# Side-chain swaps in an antibody Fv against alkyl hydroperoxide reductase subunit F

The binder covered a mostly helical face of Acinetobacter alkyl hydroperoxide reductase subunit F, where leucines and other greasy side chains lay among polar neighbours.

Target sequence: MLDTNTSAQLKTLLERLESPIEIVASLNGSDKSDKIKELVTEIAALSDQVTARFDGQNDRKPSFGIAKVGEQPRVFFAGLPMGHEFTSLILALLQVSGLCTESF

Starting Fv: VH: QVQLVQSGAEVKKPGASVKVSCKASGYTFTDYYMNWMRQAPGQGLEWMGWINPGDGDTTYADKFQGRVTFTLDTSISTAYMELSRLRSDDTAVYYCARDLGSWLPVFAYWGQGTLVTVSS VL: DVVMTQSPLSLPVTLGQPASISCRSSQSPLKSYEYLERHWYLQKPGQSPQLLIYLVSFRASGVPDRFSGSGSGTDFTLKISRVEAEDVGVYYCMQTVRGLATFGQGTKLEIK

A model of the two together, with the target as the first chain:
Amino acid sequence: MLDTNTSAQLKTLLERLESPIEIVASLNGSDKSDKIKELVTEIAALSDQVTARFDGQNDRKPSFGIAKVGEQPRVFFAGLPMGHEFTSLILALLQVSGLCTESF
Amino acid sequence: QVQLVQSGAEVKKPGASVKVSCKASGYTFTDYYMNWMRQAPGQGLEWMGWINPGDGDTTYADKFQGRVTFTLDTSISTAYMELSRLRSDDTAVYYCARDLGSWLPVFAYWGQGTLVTVSS
Amino acid sequence: DVVMTQSPLSLPVTLGQPASISCRSSQSPLKSYEYLERHWYLQKPGQSPQLLIYLVSFRASGVPDRFSGSGSGTDFTLKISRVEAEDVGVYYCMQTVRGLATFGQGTKLEIK
């Protein structure tokens, strides 16, 4: 669950998304899946450009992927992001949307 | 308003130790990492490491590993940096700084600095 | 060891003119999104450093919009569209990756 300060910071960062993005979770019945669903839902509520769905078909569960809407997920997380992995999640949302994209 | 107030200037001899304090106010002390930097006269900034006041976890930059210790007194919202076996090239202004967010390691709030002079 | 190399190290600028400072990391990060972990600080004469730009292009609170940041790969850039007298000082780039921070050498900006 996001605290008030973190939510406000994320709202500001997510205003800079360059494309709509989608978080696609592949869940099981575990407590970790419930926490991932809560976190992903809270993040999606902070921006009209972020959507979430929970019908992911990844063999690894629980997990979730990040994609531009209409594309395949490019970045995957294999559990609940804690500590510095939370930072990585937010950076991945920004990067997948197009912000400061590394060229291929 | 976030404020970090550091202890006063110190003069030390080579081989001694110094302990700099950083008293925090205006926020929940245990929610944010505290970082330590230094700046030798006429030179650039150098990161020394951080401490998490929530659990006491620390990371020290390789250059300072074995000579620096970060500690806390959470009852008075104060962080400490101790540097041992001082050399003349440890003469610098030492800064504490708090991260912008509990998850975003960027130094948004800085103390006023503490000059430590190491001379024989 | 990661080395952050700034260019130029000394930057005399005519008041009202643009300025540009670049910074290069000696190593590529492991993850592509880690390129966002690049930041800029200003240390005005006699003052503590202050945060200007974080995550490549986000302005810190109270920073004028004449300051902007951008980056691609290991390179990132701070631009000032019109230099003012209050912009004098030393600019430092910084990278944070997995909780470890590295500063550049600094660029001294002064008015001609």
């Amino acid at each position: 669950m996001l605290d008030t300060n973190t939510s406000a910071q994320l709202k500001t960062l997510l205003e800079r998304l360059e494309s709509p993005i989608e978080i696609v979770a592949s869940l099981n019945g575990s407590d970790k899946s419930d926490k991932i669903k809560e976190l992903v839902t809270e993040i999606a509520a902070l921006s009209d450009q972020v959507t979430a769905r929970f019908d992911g078909q990844n063999d690894r569960k629980p997990s979730f992927g990040i994609a531009k809407v209409g594309e395949q997920p490019r970045v995957f997380f294999a559990g609940l992001p804690m500590g510095h992995e939370f930072t990585s999640l937010i950076l991945a949302l920004l990067q997948v949307s197009g912000l400061c994209t590394e060229s291929f | 308003q976030v404020q970090l107030v550091q202890s006063g200037a110190e003069v030390k001899k080579p081989g001694a130790s110094v302990k700099v304090s950083c008293k925090a106010s205006g926020y929940t002390f245990t929610d944010y990492y505290m970082n330590w930097m230094r700046q030798a006269p006429g030179q650039g900034l150098e990161w020394m490491g951080w401490i998490n006041p929530g659990d006491g976890d620390t990371t020290y930059a390789d250059k300072f590993q074995g000579r620096v210790t970060f500690t806390l007194d959470t009852s008075i919202s104060t962080a400490y940096m101790e540097l041992s076996r001082l050399r003349s090239d440890d003469t610098a202004v030492y800064y504490c700084a708090r991260d912008l967010g509990s998850w975003l390691p960027v130094f948004a709030y800085w103390g006023q600095g503490t000059l430590v002079t190491v001379s024989s | 060891d990661v080395v952050m190399t700034q260019s130029p190290l000394s930057l005399p600028v005519t008041l009202g003119q643009p300025a540009s400072i670049s910074c290069r990391s000696s190593q590529s990060p492991l993850k592509s999104y880690e390129y966002l972990e690049r930041h800029w600080y200003l240390q005005k004469p006699g003052q503590s450093p202050q945060l200007l730009i974080y995550l490549v292009s986000f302005r810190a609170s109270g920073v004028p919009d004449r300051f902007s940041g951008s980056g691609s790969g290991t390179d990132f850039t701070l631009k000032i569209s019109r230099v003012e007298a209050e912009d004098v000082g030393v600019y430092y780039c910084m990278q944070t990756v997995r909780g470890l921070a590295t500063f550049g050498q600094g660029t001294k900006l002064e008015i001609k």

Binder residues carry HC or LC for the heavy or light chain, and unprefixed residues belong to the target. Numbering runs sequentially along each chain. Every structure and binding outcome here was a prediction from a modelled interface, and none was measured.

At the start, HC W103 in CDR-H3 sat among T6, L10, L13, F86, T87 and I90. CDR-L1 lay across L91 and Q95, while CDR-L2 reached L13, R16 and L94.

## Round 1

Against the running best, the variant with LC L36Q, LC E37Y and LC F58W lost heavily on predicted affinity. LC L36 had rested on L91, Q95 and C100, LC E37 on L91, and LC F58 against L13, R16, L94 and L99. The variant could not be placed reliably. Added polarity or bulk may have disturbed this greasy patch, but no single swap could be blamed.

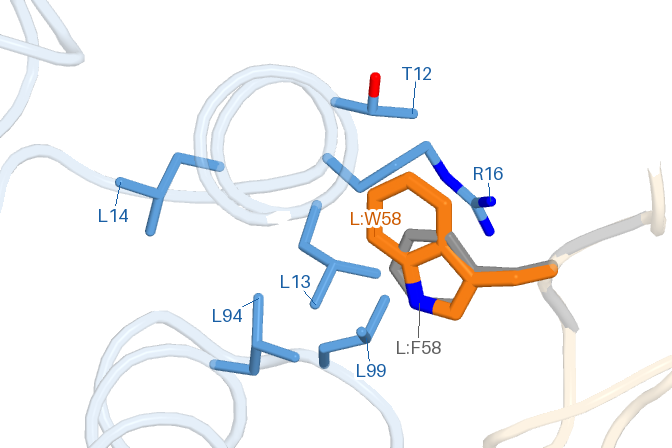
LC F58W, laid onto the earlier pose near L13, R16, L94 and L99, with the old side chain gray, the new one orange and target residues blue. Throughout, dashed lines are the polar contacts of just the one model drawn; the text goes by what most predictions agree on, which may be fewer bonds.

## Round 2

HC S102L, LC Y33L and LC E37I were together predicted to be very detrimental to binding. HC S102 had only grazed T6, and LC E37 had leaned on L91, but the LC Y33 ring had spread over V75, S88, L91, A92 and Q95. No dependable pose emerged, though a leucine would plausibly cover less of that broad surface.

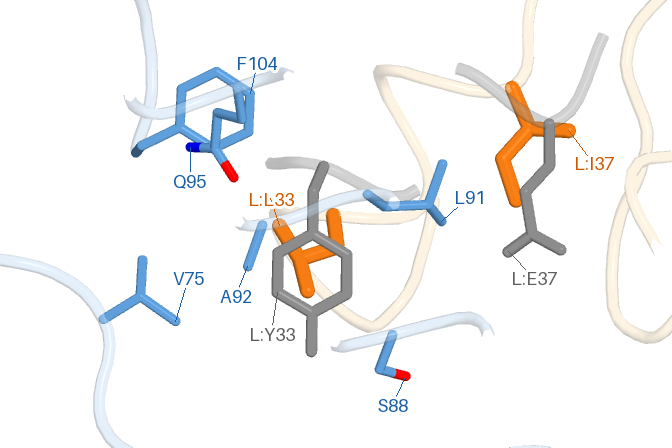
LC Y33L and LC E37I beside V75, S88, L91, A92 and Q95.

## Round 3

With HC A108G and LC E37L, predicted binding improved, and this became the running best. LC L37 lay against L91 as the glutamate had, although LC L55 lost its own contact there. HC 108, in CDR-H3, made no lasting target contact in either form. Replacing a charge with a hydrocarbon beside a leucine was the likeliest explanation, but the swaps were never separated.

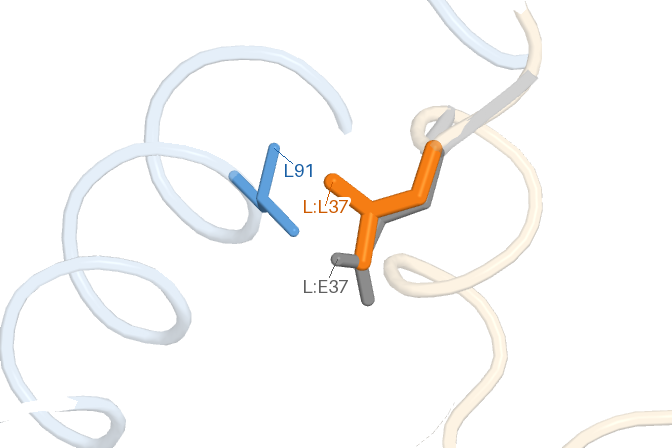
LC E37L next to L91.

## Round 4

Against the running best, the variant with HC D99N, LC K31R and LC S32P won on predicted affinity and was carried forward. HC 99 and LC 31 engaged nothing on the target before or after, and LC P32 brushed Q95 just as the serine had. LC Y54 even lost a contact with L13. The contacts did not explain the gain; perhaps proline steadied CDR-L1.

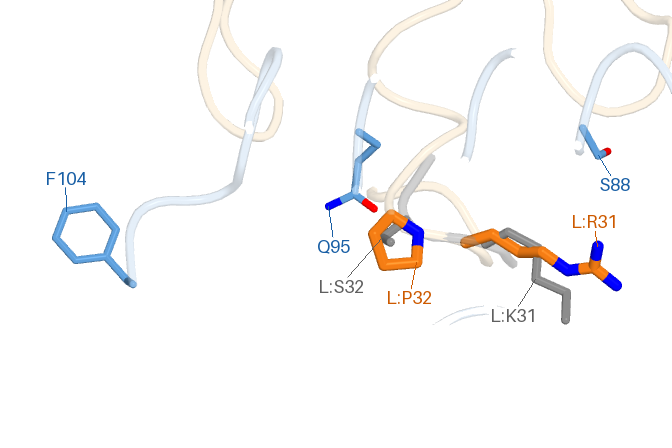
LC S32P and LC K31R, with S88, Q95 and F104.

## Round 5

HC W103H with LC F58M was expected to be severely detrimental to binding. The tryptophan had filled the space among L10, L13, F86, T87 and I90 while hydrogen bonding to Q9, and LC F58 had covered L13, R16, L94 and L99. The variant found no trustworthy pose. A smaller, more polar ring and a flexible methionine probably could not replace those aromatic surfaces.

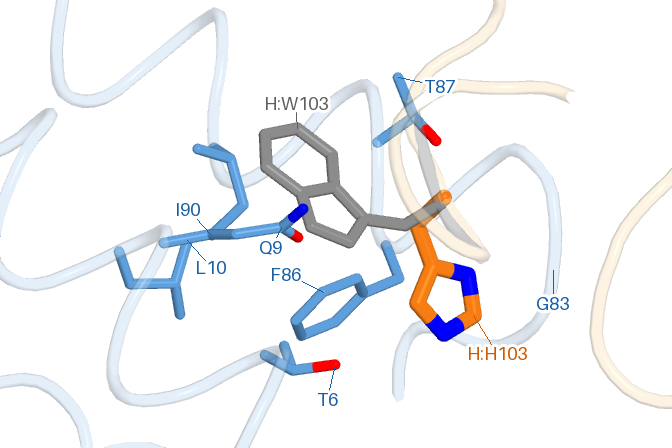
HC W103H, laid onto the earlier pose among Q9, L10, F86, T87 and I90.

## Round 6

With HC D55S, HC F107L and LC T96S, computed binding improved, and all three joined the running best. They sat in CDR-H2, CDR-H3 and CDR-L3 respectively, and none held a steady target contact before or after. Any benefit was presumably indirect, through loop shape or the removal of a negative charge.

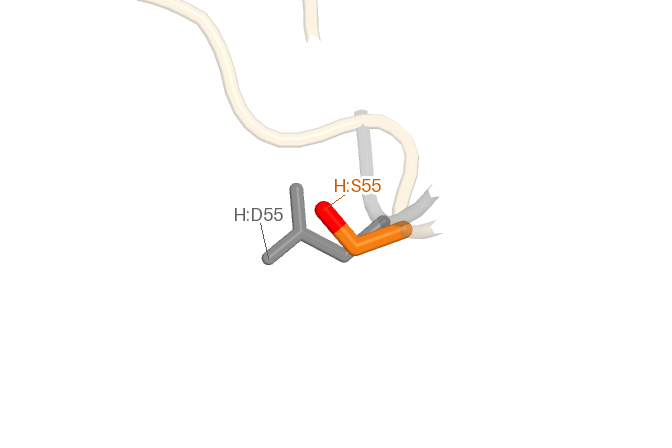
HC D55S, with no target residue near enough to be drawn.

## Round 7

The variant with HC S102P, HC P105L and LC V97L fell far behind the running best on predicted affinity. HC P102 settled against N5 and T6, HC 105 lost its light touch on T87, and LC 97 stayed out of contact. HC W103 gained packing against T6 and Q9 but left L10, the HC L100 backbone hydrogen bond to Q9 broke, and LC L36 came off L94. Relocating a proline probably reshaped CDR-H3.

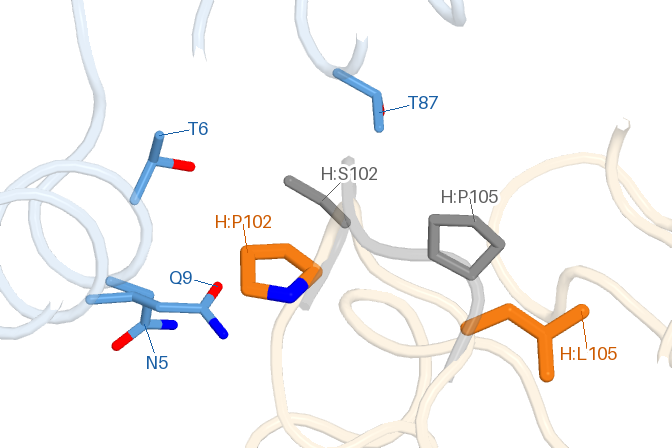
HC S102P and HC P105L near N5, T6, Q9 and T87.

## Round 8

HC W103S and LC Y33M were predicted to be strongly detrimental relative to the running best. Serine kept F86 and the backbone hydrogen bond to T87, but gave up L10, L13, I90 and the bond to Q9. LC M33 retained the tyrosine's partners except S88, and HC S102 gained a hydrogen bond to T6. The emptied hydrophobic pocket looked like the greater cost.

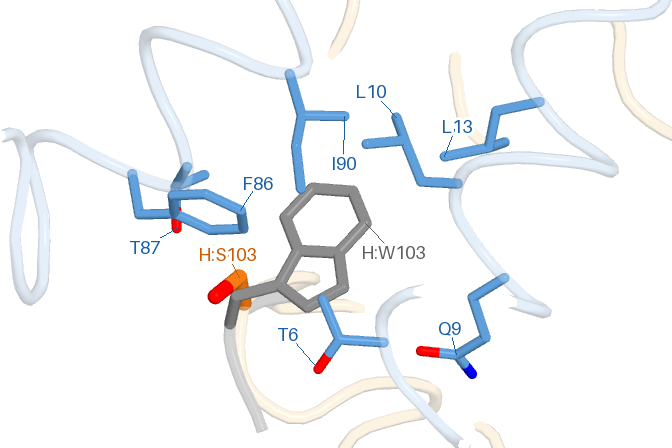
HC W103S among Q9, L10, L13, F86, T87 and I90.

## Round 9

With HC G101A and HC S102P, modelled binding suffered. The old residues had skimmed Q9 and T6 respectively, and both new ones merely skimmed Q9. Meanwhile the hydrogen bonds from HC Y32 to N5 and from the HC L100 backbone to Q9 disappeared. Both swaps restrict the backbone, which may have strained this turn of CDR-H3.

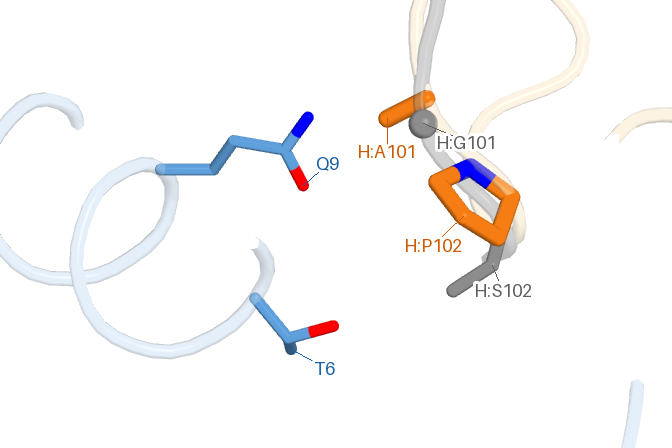
HC S102P and HC G101A beside T6 and Q9.

## Round 10

Against the running best, the variant with HC M34I, HC P105L and LC R38L lost by a wide margin on predicted affinity. Of the original residues only HC P105 had reached the target, faintly, at T87. The variant had no reliable pose, and the old contacts explained little. These residues may have supported the binding loops from within the Fv.

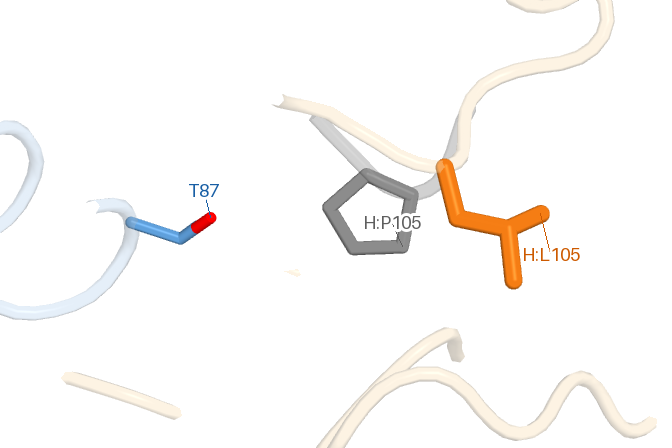
HC P105L next to T87.

## Round 11

HC L100I, LC L36V and LC Y54W were computed to be highly detrimental to binding, and the pose shifted. HC I100 kept the backbone bond to Q9, but LC 36 left L91 and L94 for a glancing contact with F104, and framework residue LC 54 left L13. LC Y33 lost S88, L91 and A92, while HC D31 approached the like-charged D3. New contacts from HC S102 to T6 and LC Y35 to L91 apparently could not compensate.

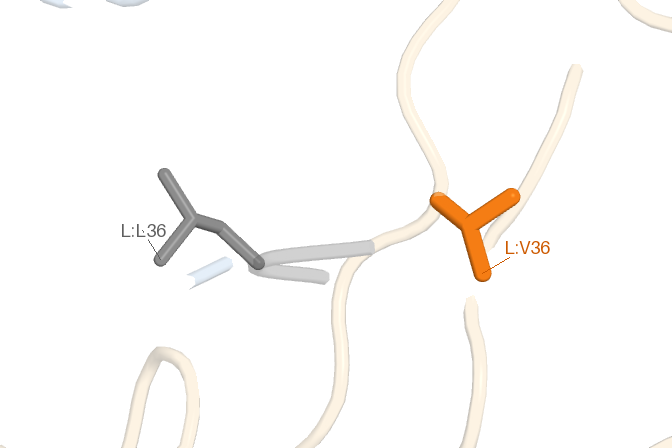
LC L36V, with the old binder laid onto the new pose and no target residue near enough to be drawn.

## Round 12

With HC Y32G, HC L100Q and LC P32E, predicted binding was essentially unaffected, and the running best stood. Glycine gave up the hydrogen bond to N5, suggesting that it mattered little. HC Q100 still bonded to Q9 through its backbone, which needs no particular side chain, and LC E32 brushed Q95 as proline had.

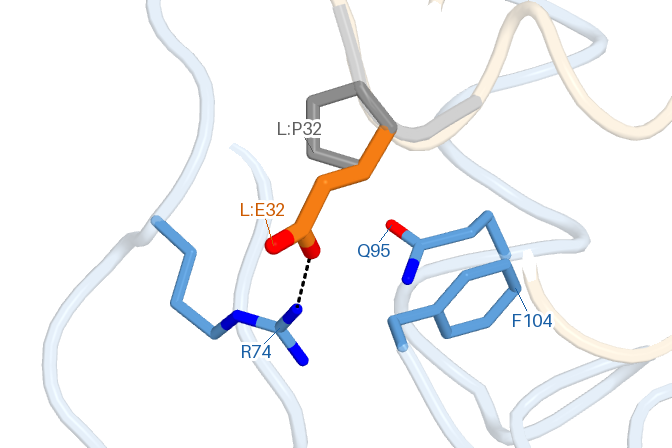
LC P32E near R74, Q95 and F104.

## Round 13

Against the running best, the variant with HC S55D, LC P32S and LC L37Y lost badly on predicted affinity. Yet LC S32 gained a hydrogen bond to Q95, LC Y37 reached T87 as well as L91, and LC L55 regained L91. HC 55 stayed clear of the target, and only the HC Y32 bond to N5 was lost, so the contacts did not account for the drop. Tyrosine may have been too bulky, or the two reversions may have undone indirect gains.

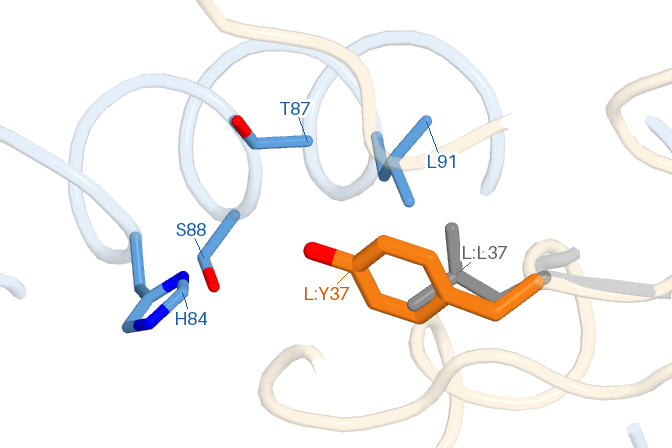
LC L37Y beside H84, T87, S88 and L91.

## Round 14

HC W103T, LC Y35S and LC V56S were expected to harm binding greatly, and no convincing pose was found. Neither light-chain residue had held a steady target contact in the running best. Suspicion therefore fell on the threonine, which was much too short to span L10, L13, F86 and I90 as tryptophan had.

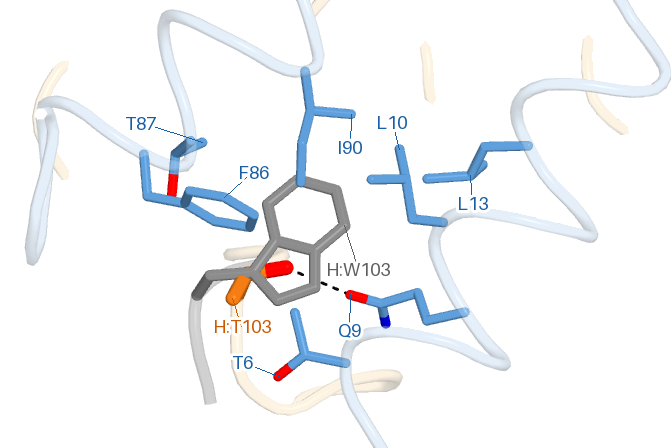
HC W103T among Q9, L10, L13, F86, T87 and I90.

## Round 15

With LC L36Y, LC S57F and LC F58D, predicted binding suffered sharply. LC Y36 kept L91 and traded L94 for L99, also bonding to its backbone. LC F57 replaced a hydrogen bond to R16 with packing against R16 and F104, and HC P105 closed on T87. LC D58 formed a salt bridge with R16 but abandoned L13, L94 and L99. An ion pair was probably poor compensation for that leucine packing.

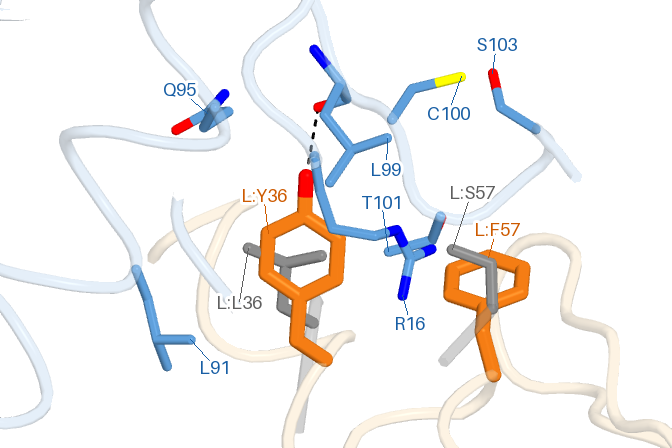
LC L36Y and LC S57F near R16, L91, Q95, L99 and C100.

## Round 16

The variant with HC W103I, LC Y54W and LC V56T trailed the running best by far on predicted affinity. Isoleucine occupied much of the pocket but lost L13 and the hydrogen bond to Q9. The HC L100 bond to Q9 also went, as did LC L36 on L94 and LC L55 on L13. LC W54 kept L13, LC T56 found C100, HC Y32 bonded to Q9, and HC L104 met L13 and L91. Greasiness alone seemed no substitute for the indole, although the other swaps may have contributed.

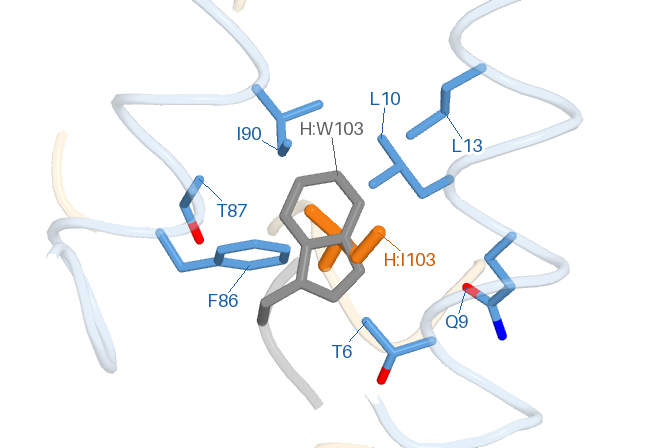
HC W103I among T6, Q9, L10, L13, F86 and I90.

## Round 17

HC S102N, LC L37I and LC S57E were predicted to be detrimental relative to the running best. HC N102 gained hydrogen bonds to D3 and T6, and LC I37 stayed on L91, joined by LC L55. LC E57 turned the hydrogen bond with R16 into a salt bridge and touched L99, but also came close to E18. That repulsion may have outweighed the additions.

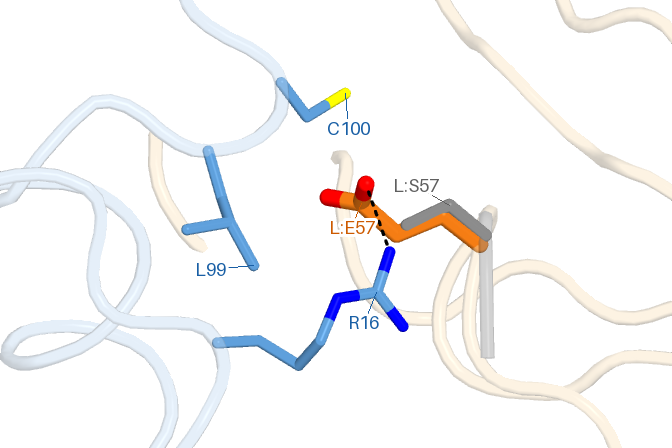
LC S57E beside R16, L99 and C100.

## The overall best and what the target favored

The best design came from round 6 and was predicted to bind far better than the start, with a confidently modelled interface. It carried HC D55S, HC D99N, HC F107L, HC A108G, LC K31R, LC S32P, LC E37L and LC T96S.

Final Fv: VH: QVQLVQSGAEVKKPGASVKVSCKASGYTFTDYYMNWMRQAPGQGLEWMGWINPGSGDTTYADKFQGRVTFTLDTSISTAYMELSRLRSDDTAVYYCARNLGSWLPVLGYWGQGTLVTVSS VL: DVVMTQSPLSLPVTLGQPASISCRSSQSPLRPYEYLLRHWYLQKPGQSPQLLIYLVSFRASGVPDRFSGSGSGTDFTLKISRVEAEDVGVYYCMQSVRGLATFGQGTKLEIK

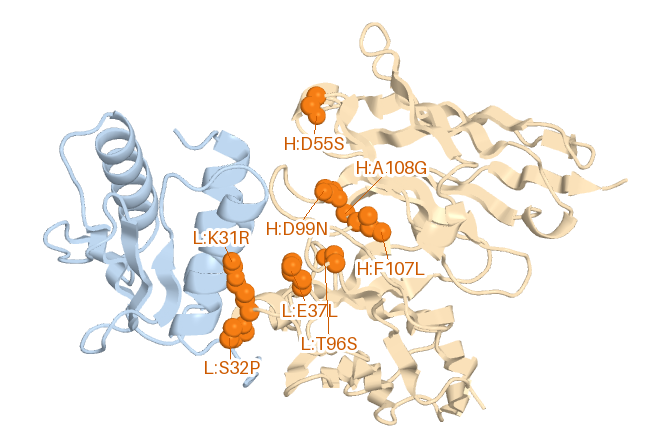
The whole final complex, with the target pale blue, the binder pale orange and side chains that differ from the start as orange spheres.

The predictions favored three aromatic anchors: tryptophan at HC 103, filling the pocket around L10, L13, F86 and I90 while bonding to Q9; tyrosine at LC 33, over V75, L91 and A92; and phenylalanine at LC 58, against L13, R16, L94 and L99. Between them, leucines at LC 36 and LC 37 suited the surface around L91, and a small polar serine at LC 57 served R16. The backbone at HC 100 bonded to Q9 with varied side chains, while the HC Y32 bond to N5 looked dispensable.

Because swaps always came in groups, these preferences remained inferences. The predictions disfavored variants that replaced the anchors, added or removed prolines in CDR-H3, put tyrosine at LC 36 or LC 37, or placed acids at LC 57 or LC 58, even when a salt bridge formed. They favored keeping the anchors and the shape of CDR-H3, meeting L91 with uncharged, leucine-sized side chains, and seeking further gains among loop residues that make little direct contact.